Antibody variants against a SelT/SelW/SelH family protein

Target, a SelT/SelW/SelH family protein from Hyphomicrobiales: MDITVTQKADEAAWLLTDLLGRPMGDITEEPAGEFRIVSAGQAVETMKDMKHGPFPSLDAALAEIERFTRSACRRVSPKPASAEKAG

Starting antibody Fv: VH: EVQLVQSGAEVKKPGDSLKISCKGSGYTFTKKFIGWVRQKPGKGLEWMGIILPRTGDTRYSPSSLGQVSISVDKSISTAYLQWSSLKASDTAMYYCARRPVPIGGGEAVQYFDYWGQGTLVTVSS VL: QSVLTQPPSVSAAPGQKVTISCSGSNSNIGASTVSWYQQLPETAPKLLIYENDKRASGIPDRFSGSKSGTSATLGITGLQTGDEADYYCGTVDKSQKVFVFGTGTKVTVL

Predicted complex (target, then binder):
Amino acid sequence: MDITVTQKADEAAWLLTDLLGRPMGDITEEPAGEFRIVSAGQAVETMKDMKHGPFPSLDAALAEIERFTRSACRRVSPKPASAEKAG
Amino acid sequence: EVQLVQSGAEVKKPGDSLKISCKGSGYTFTKKFIGWVRQKPGKGLEWMGIILPRTGDTRYSPSSLGQVSISVDKSISTAYLQWSSLKASDTAMYYCARRPVPIGGGEAVQYFDYWGQGTLVTVSS
Amino acid sequence: QSVLTQPPSVSAAPGQKVTISCSGSNSNIGASTVSWYQQLPETAPKLLIYENDKRASGIPDRFSGSKSGTSATLGITGLQTGDEADYYCGTVDKSQKVFVFGTGTKVTVL
């Protein structure tokens, strides 16, 4: 069972989708530099007992999802639209 | 073109309230963190805090916590720094600065790529 | 409260090289990437270097950055009078969960 992890365009947020392309939730960065999972769709119920944060990194958040769901999380890089360089 | 445009210089007295502004343009304002940085006369840069405009969530430095308030008005793409009662020690240049979102990010962003021109606040009796 | 220490000043003749150190700890420079900022007289700071060693857009290759352990270094080669400015390092302190700047270094061109 695979979960696709896609960074939202131009945002410090990642969309989680199942094999059918259905939204499972988001992972977002918070001002303190920590990450939090917000479940969506059926995952609100099926992941309700999972830890949702805070996590020190995106990978730590994904590891918790993998542990709880027994699924593999696959990160898909967003297309580098003009790769916004630090200006 | 990304721009952060700040409100004009202020001359105040101790005890006055003040709210200064930072208007962002040329990018999606709600998607990028805005930080505030203080520079007292003749001194270095001091990070005061940061806000995510989409949620209004903030983080303050220990020296700024309880001393100043950071907020946003998303409808006009503007961040604010606000005092309820100014002190002479608040005399400083105040900058707003934007945190980018690097491609492939998965760790907290650790730099500021665009800066406002600064707002000089002078507090004297 | 600031834990990033820089020399107060450095100077050299035009064309020479200067380096600016930034000394921190395991919780900041040791755990996080370093950025560098230039502040020309009476202007806002400008990003020079991000993610330890990457130059910001429009920054010439005579500016370079590096990090080792709990310290970081900004290098400026081919020093020019237009480089007279204050320079600051910055990073996240992961234990306090705040951003911190270094104490600042004035570069003087002799």

The site was largely acidic. It took in target Q7 to A12, the strand and loop residues from E29 to F35, helical L58, strand residue R75, and the C-terminal tail ending in A86 and G87. Numbering is sequential along each chain and follows no antibody scheme. All structures and outcomes were computed, and none was confirmed by experiment.

The first variant combined heavy-chain R54→K + D57→K + R59→Y in CDR-H2. R54 had formed a salt bridge with target E11, D57 had rested on target P31, and R59 had covered P31 and A32. The modelled interface improved, and this became the current lead. K54 kept the E11 bridge despite nearby target K8, Y59 covered the same two residues, and K57 added a bridge to target E30. Replacing an acid with a base beside E30 plausibly helped, though this variant did not separate the swaps.

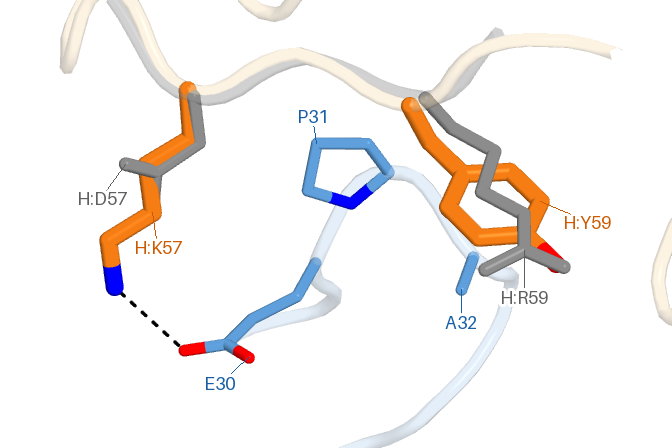
Heavy-chain R59→Y + D57→K beside target E30, P31 and A32, with old side chains gray, new ones orange and target residues blue. The close-ups each come from a single predicted structure, whose polar contacts are dashed; the text follows the consensus of the predictions, so the two can differ.

Heavy-chain Y59→M replaced the ring lying against target P31 and A32. Predicted affinity decreased, so tyrosine stayed. Methionine reached both residues, while heavy-chain K57 now sat near the like charge of target R36. A flat ring may suit the proline surface better than a flexible chain.

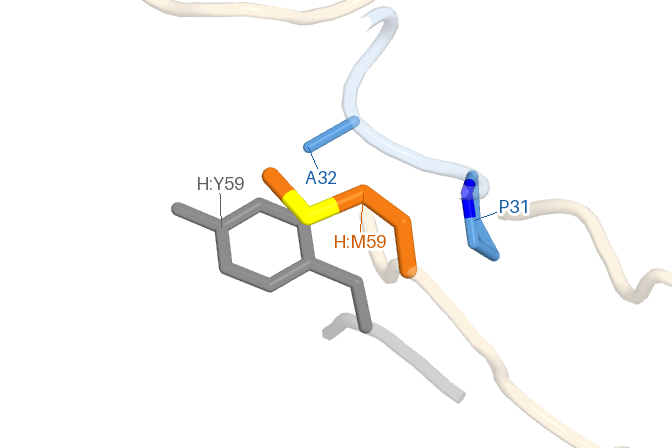
Heavy-chain Y59→M beside target P31 and A32.

In CDR-H1, heavy-chain K32→Q changed a lysine paired with target D10. The swap was predicted to improve binding and joined the current lead. Glutamine only grazed D10, but heavy-chain K31 gained a salt bridge to target E11, heavy-chain K54 settled against E11, and heavy-chain R99 gained a hydrogen bond to the target P31 backbone. These gains probably outweighed the lost bridge.

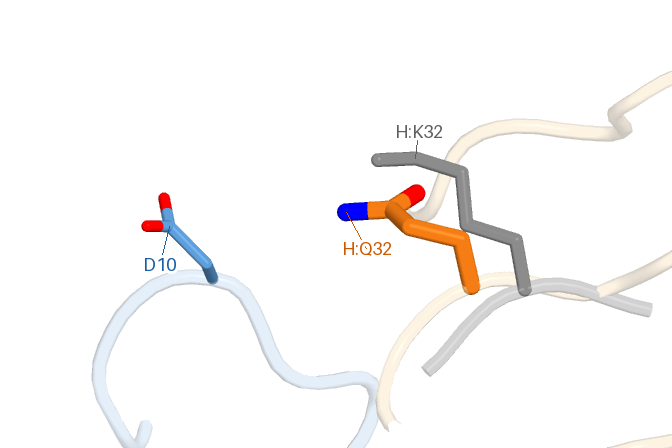
Heavy-chain K32→Q beside target D10.

Heavy-chain R99→T altered the CDR-H3 arginine that bridged to target E29 and bonded to the P31 backbone. The modelled interface deteriorated sharply, and no reliable binding arrangement emerged. Threonine, short and neutral, presumably could supply neither interaction.

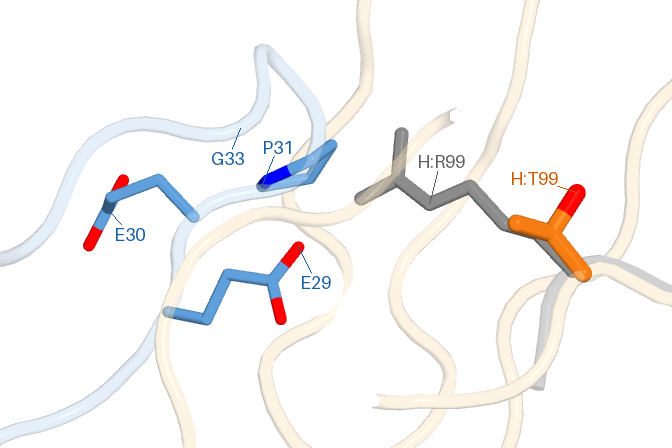
Heavy-chain R99→T laid onto the earlier design's pose, with target E29, E30, P31 and G33.

Next came heavy-chain D113→G, at a CDR-H3 residue in faint contact with target A86 and G87. It was expected to hurt severely, and the antibody could not be placed with confidence. Such light contacts did not explain the loss. The aspartate may have supported the base of the loop, which glycine would loosen.

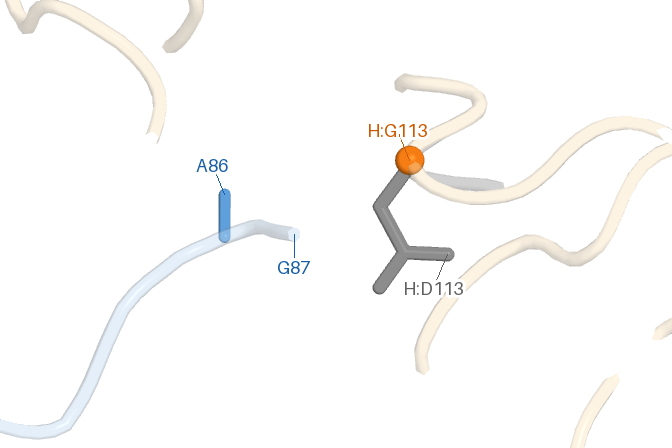
Heavy-chain D113→G laid onto the earlier design's pose, with target A86 and G87.

Another variant joined heavy-chain G104→L + G106→L + light-chain K97→D. In CDR-H3, the G104 backbone had hydrogen-bonded to target Q7 and R75, and G106 to the backbone of target L58. K97, in CDR-L3, had paired with target E34. Predicted affinity decreased greatly, leaving the pose uncertain. The leucines may have crowded a close backbone approach and the aspartate may have repelled E34, but no single swap could be blamed.

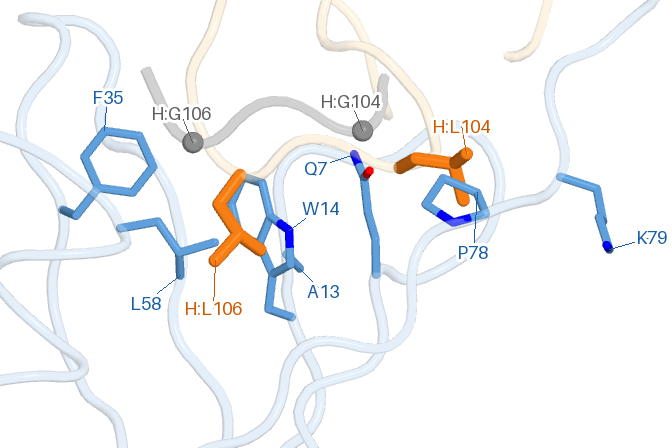
Heavy-chain G104→L + G106→L laid onto the earlier design's pose, with target residues including Q7, W14, F35 and L58.

Heavy-chain G105→V changed the intervening glycine, whose backbone bonded to target R75. Predicted affinity held about level, and glycine was retained. Valine lost the hydrogen bond and only brushed target W14 and R75, suggesting that this bond was dispensable and that there was room for a side chain.

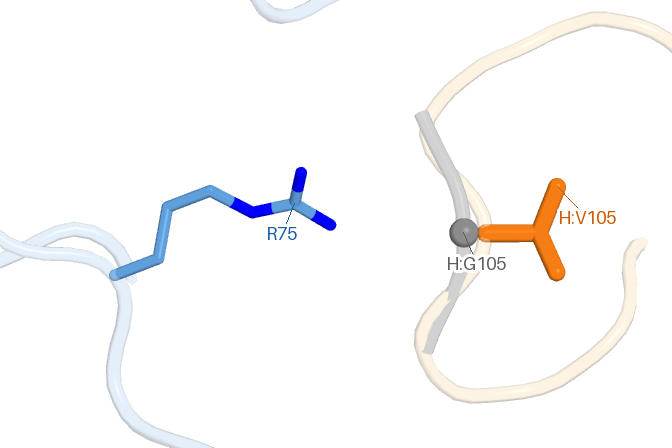
Heavy-chain G105→V beside target R75.

At the end of CDR-H3, heavy-chain Y114→P replaced a ring resting on target G87. This was predicted to impair binding and was dropped. Proline made no lasting target contact. Elsewhere, heavy-chain K31 lost its bonds to target A9 and E11, and heavy-chain K54 lost its packing against E11. Proline's constrained backbone may have shifted the wider fit.

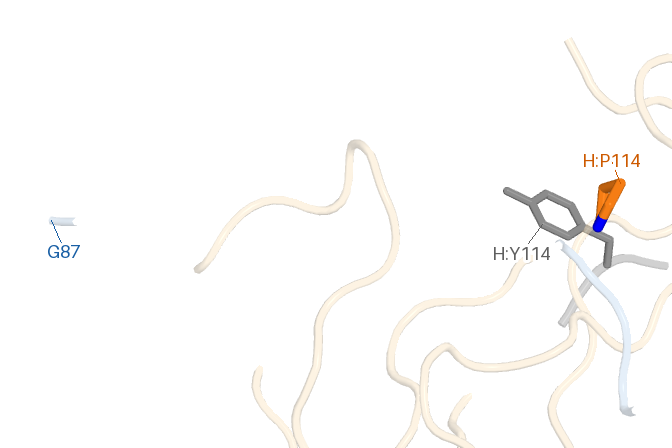
Heavy-chain Y114→P beside target G87.

Heavy-chain K54→R restored the starting residue where lysine lay against target E11 and bridged to it, close to target K8. The modelled interface deteriorated, so lysine remained. Arginine kept the bridge and avoided K8, but the packing disappeared, as did the bridge from heavy-chain K31 to E11. With charge unchanged, lysine's slimmer tip seemed the better fit.

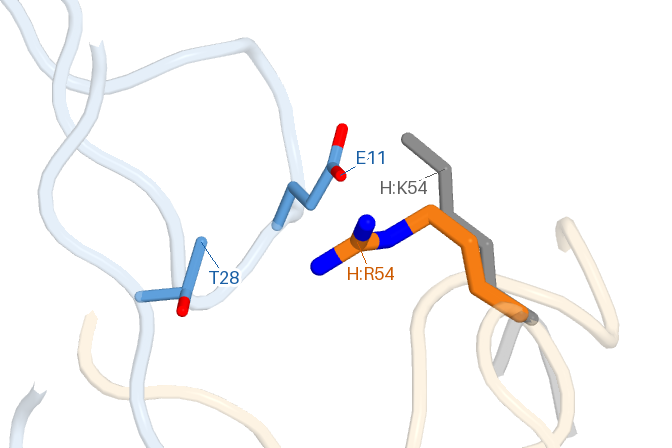
Heavy-chain K54→R beside target E11 and T28.

Heavy-chain F33→Y added a hydroxyl to the CDR-H1 ring nestled among target A12, E29, E30 and P31. A large decrease in predicted affinity followed, with no dependable pose. The snug site probably had no room or bonding partner for the added polar group.

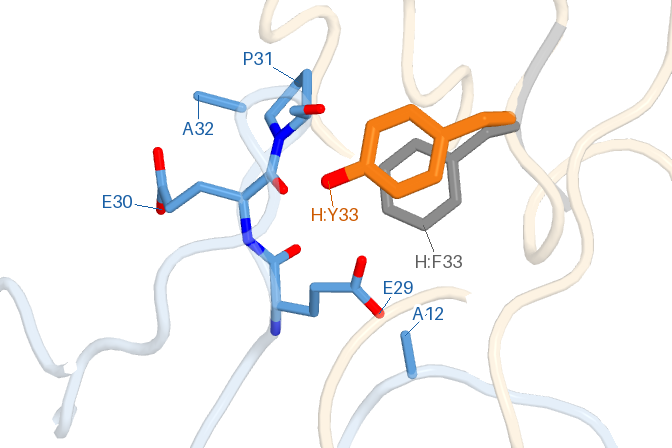
Heavy-chain F33→Y laid onto the earlier design's pose, with target A12 and E29 to A32.

Heavy-chain Y111→V shortened a CDR-H3 side chain that leaned on target A86. The modelled interface deteriorated greatly. Valine had no consistent target contact, heavy-chain F33 and K54 lost their packing against target E29 and E11 respectively, and heavy-chain R99 lost its bond to target P31. The tyrosine likely braced the binding loops as well as touching the tail.

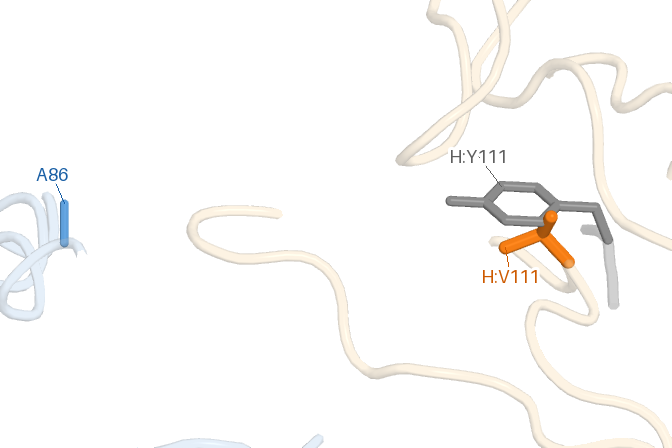
Heavy-chain Y111→V beside target A86.

Heavy-chain Y114→N returned to the ring on target G87. Predicted binding was essentially unchanged, and the current lead stood. Asparagine also gave up the contact, so the earlier proline penalty more likely came from backbone effects than from losing the ring.

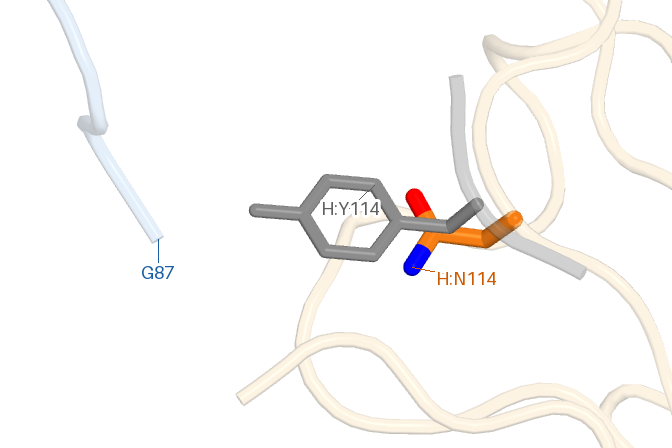
Heavy-chain Y114→N beside target G87.

Heavy-chain R99→E reversed the charge of the residue holding target E29 and the P31 backbone. It was predicted to impair binding severely, and the complex had no trustworthy arrangement. Glutamate would probably repel E29, although the threonine result suggested that losing arginine was costly enough alone.

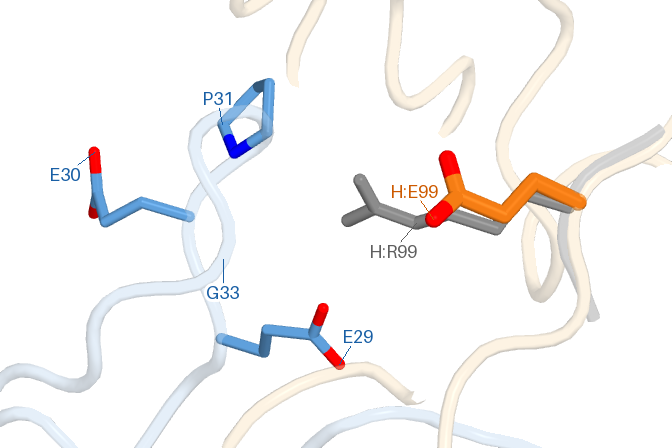
Heavy-chain R99→E laid onto the earlier design's pose, with target E29, E30, P31 and G33.

In CDR-H2, heavy-chain L52→M exchanged a residue that skimmed target E29 and P31. The swap was expected neither to help nor to hurt and was not kept. Methionine lightly touched P31, and heavy-chain K31 lost its bridge to target E11. Either hydrophobic side chain seemed adequate here.

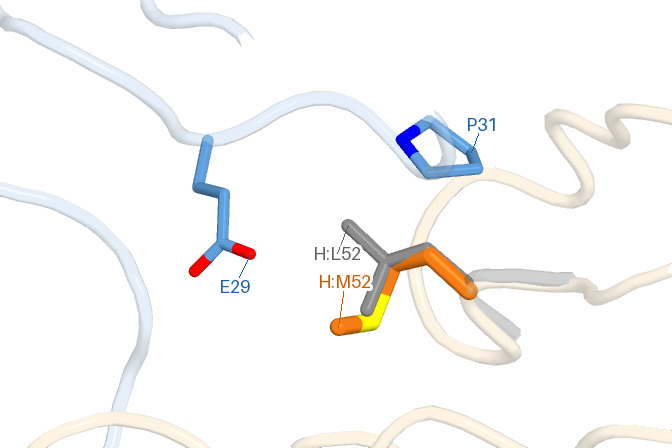
Heavy-chain L52→M beside target E29 and P31.

Heavy-chain F33→N + T58→N + R99→Y spanned all three heavy-chain CDRs. F33 had sat against target A12 and E29 to P31, T58 had grazed P31, and R99 had bonded to E29 and P31. Predicted affinity decreased steeply, and the placement became unreliable. Other swaps at 33 and 99 had each been damaging alone, making those positions likely causes, while the effect of T58→N remained unknown.

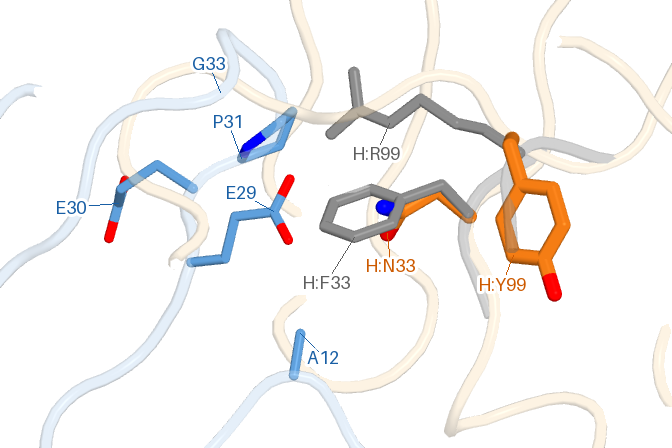
Heavy-chain F33→N + R99→Y laid onto the earlier design's pose, with target A12, E29, E30, P31 and G33.

Heavy-chain E107→K reversed a CDR-H3 charge in slight contact with target F35 and S57. Predicted affinity increased, and the swap was carried forward. Lysine touched those residues just as lightly, but other contacts shifted. Heavy-chain T30 bonded to the target D10 backbone, heavy-chain L52 met target A12, and heavy-chain K54 moved its salt bridge from target E11 to D10. Heavy-chain K31 lost its bonds to target A9 and E11. Local contacts did not explain the gain, which may have reflected a better charge match with the acidic site.

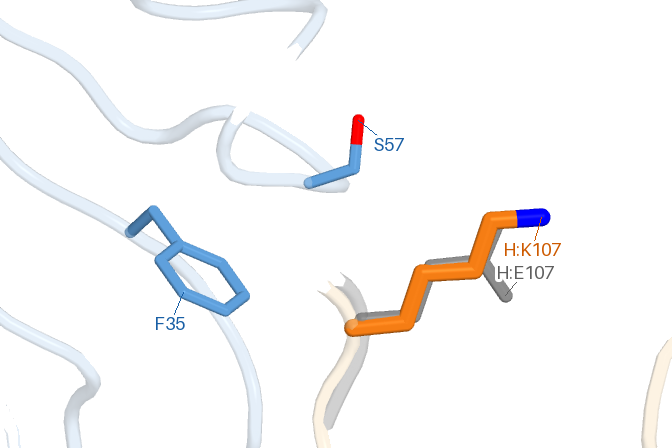
Heavy-chain E107→K beside target F35 and S57.

The best design carried heavy-chain K32→Q + R54→K + D57→K + R59→Y + E107→K. Its modelled interface was far better than the starting one and was predicted with confidence.

Final sequence: VH: EVQLVQSGAEVKKPGDSLKISCKGSGYTFTKQFIGWVRQKPGKGLEWMGIILPKTGKTYYSPSSLGQVSISVDKSISTAYLQWSSLKASDTAMYYCARRPVPIGGGKAVQYFDYWGQGTLVTVSS VL: QSVLTQPPSVSAAPGQKVTISCSGSNSNIGASTVSWYQQLPETAPKLLIYENDKRASGIPDRFSGSKSGTSATLGITGLQTGDEADYYCGTVDKSQKVFVFGTGTKVTVL

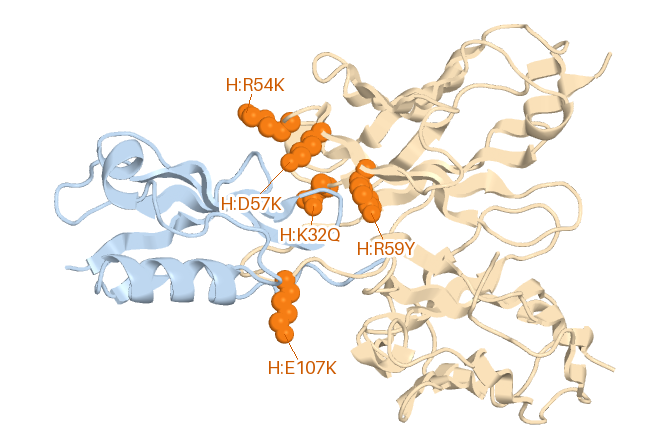
The final complex, with the target pale blue, the antibody pale orange and side chains that differ from the start as orange spheres.

Overall, the predictions favored a close fit around target E29 to A32. On the heavy chain, that meant phenylalanine at 33, arginine at 99 to pair with E29 and bond to the neighboring backbone, and tyrosine over methionine at 59. They also favored lysine at heavy-chain 54, facing target D10 and E11, and at 107. Heavy-chain K57 and light-chain K97 paired with target E30 and E34, though neither was tested alone. Positive charge was not preferred everywhere, since glutamine outdid lysine at heavy-chain 32.

Near the target's tail, the predictions favored keeping heavy-chain Y111 and D113, perhaps as loop supports. Heavy-chain G104 and G106 supplied backbone hydrogen bonds and seemed worth preserving, on the evidence of one combined variant. Heavy-chain 52, 105 and 114 tolerated methionine, valine and asparagine respectively. The heavy-chain changes predicted to cost most were replacing R99, adding a hydroxyl to F33 and shrinking Y111 or D113, with a smaller penalty for proline at 114.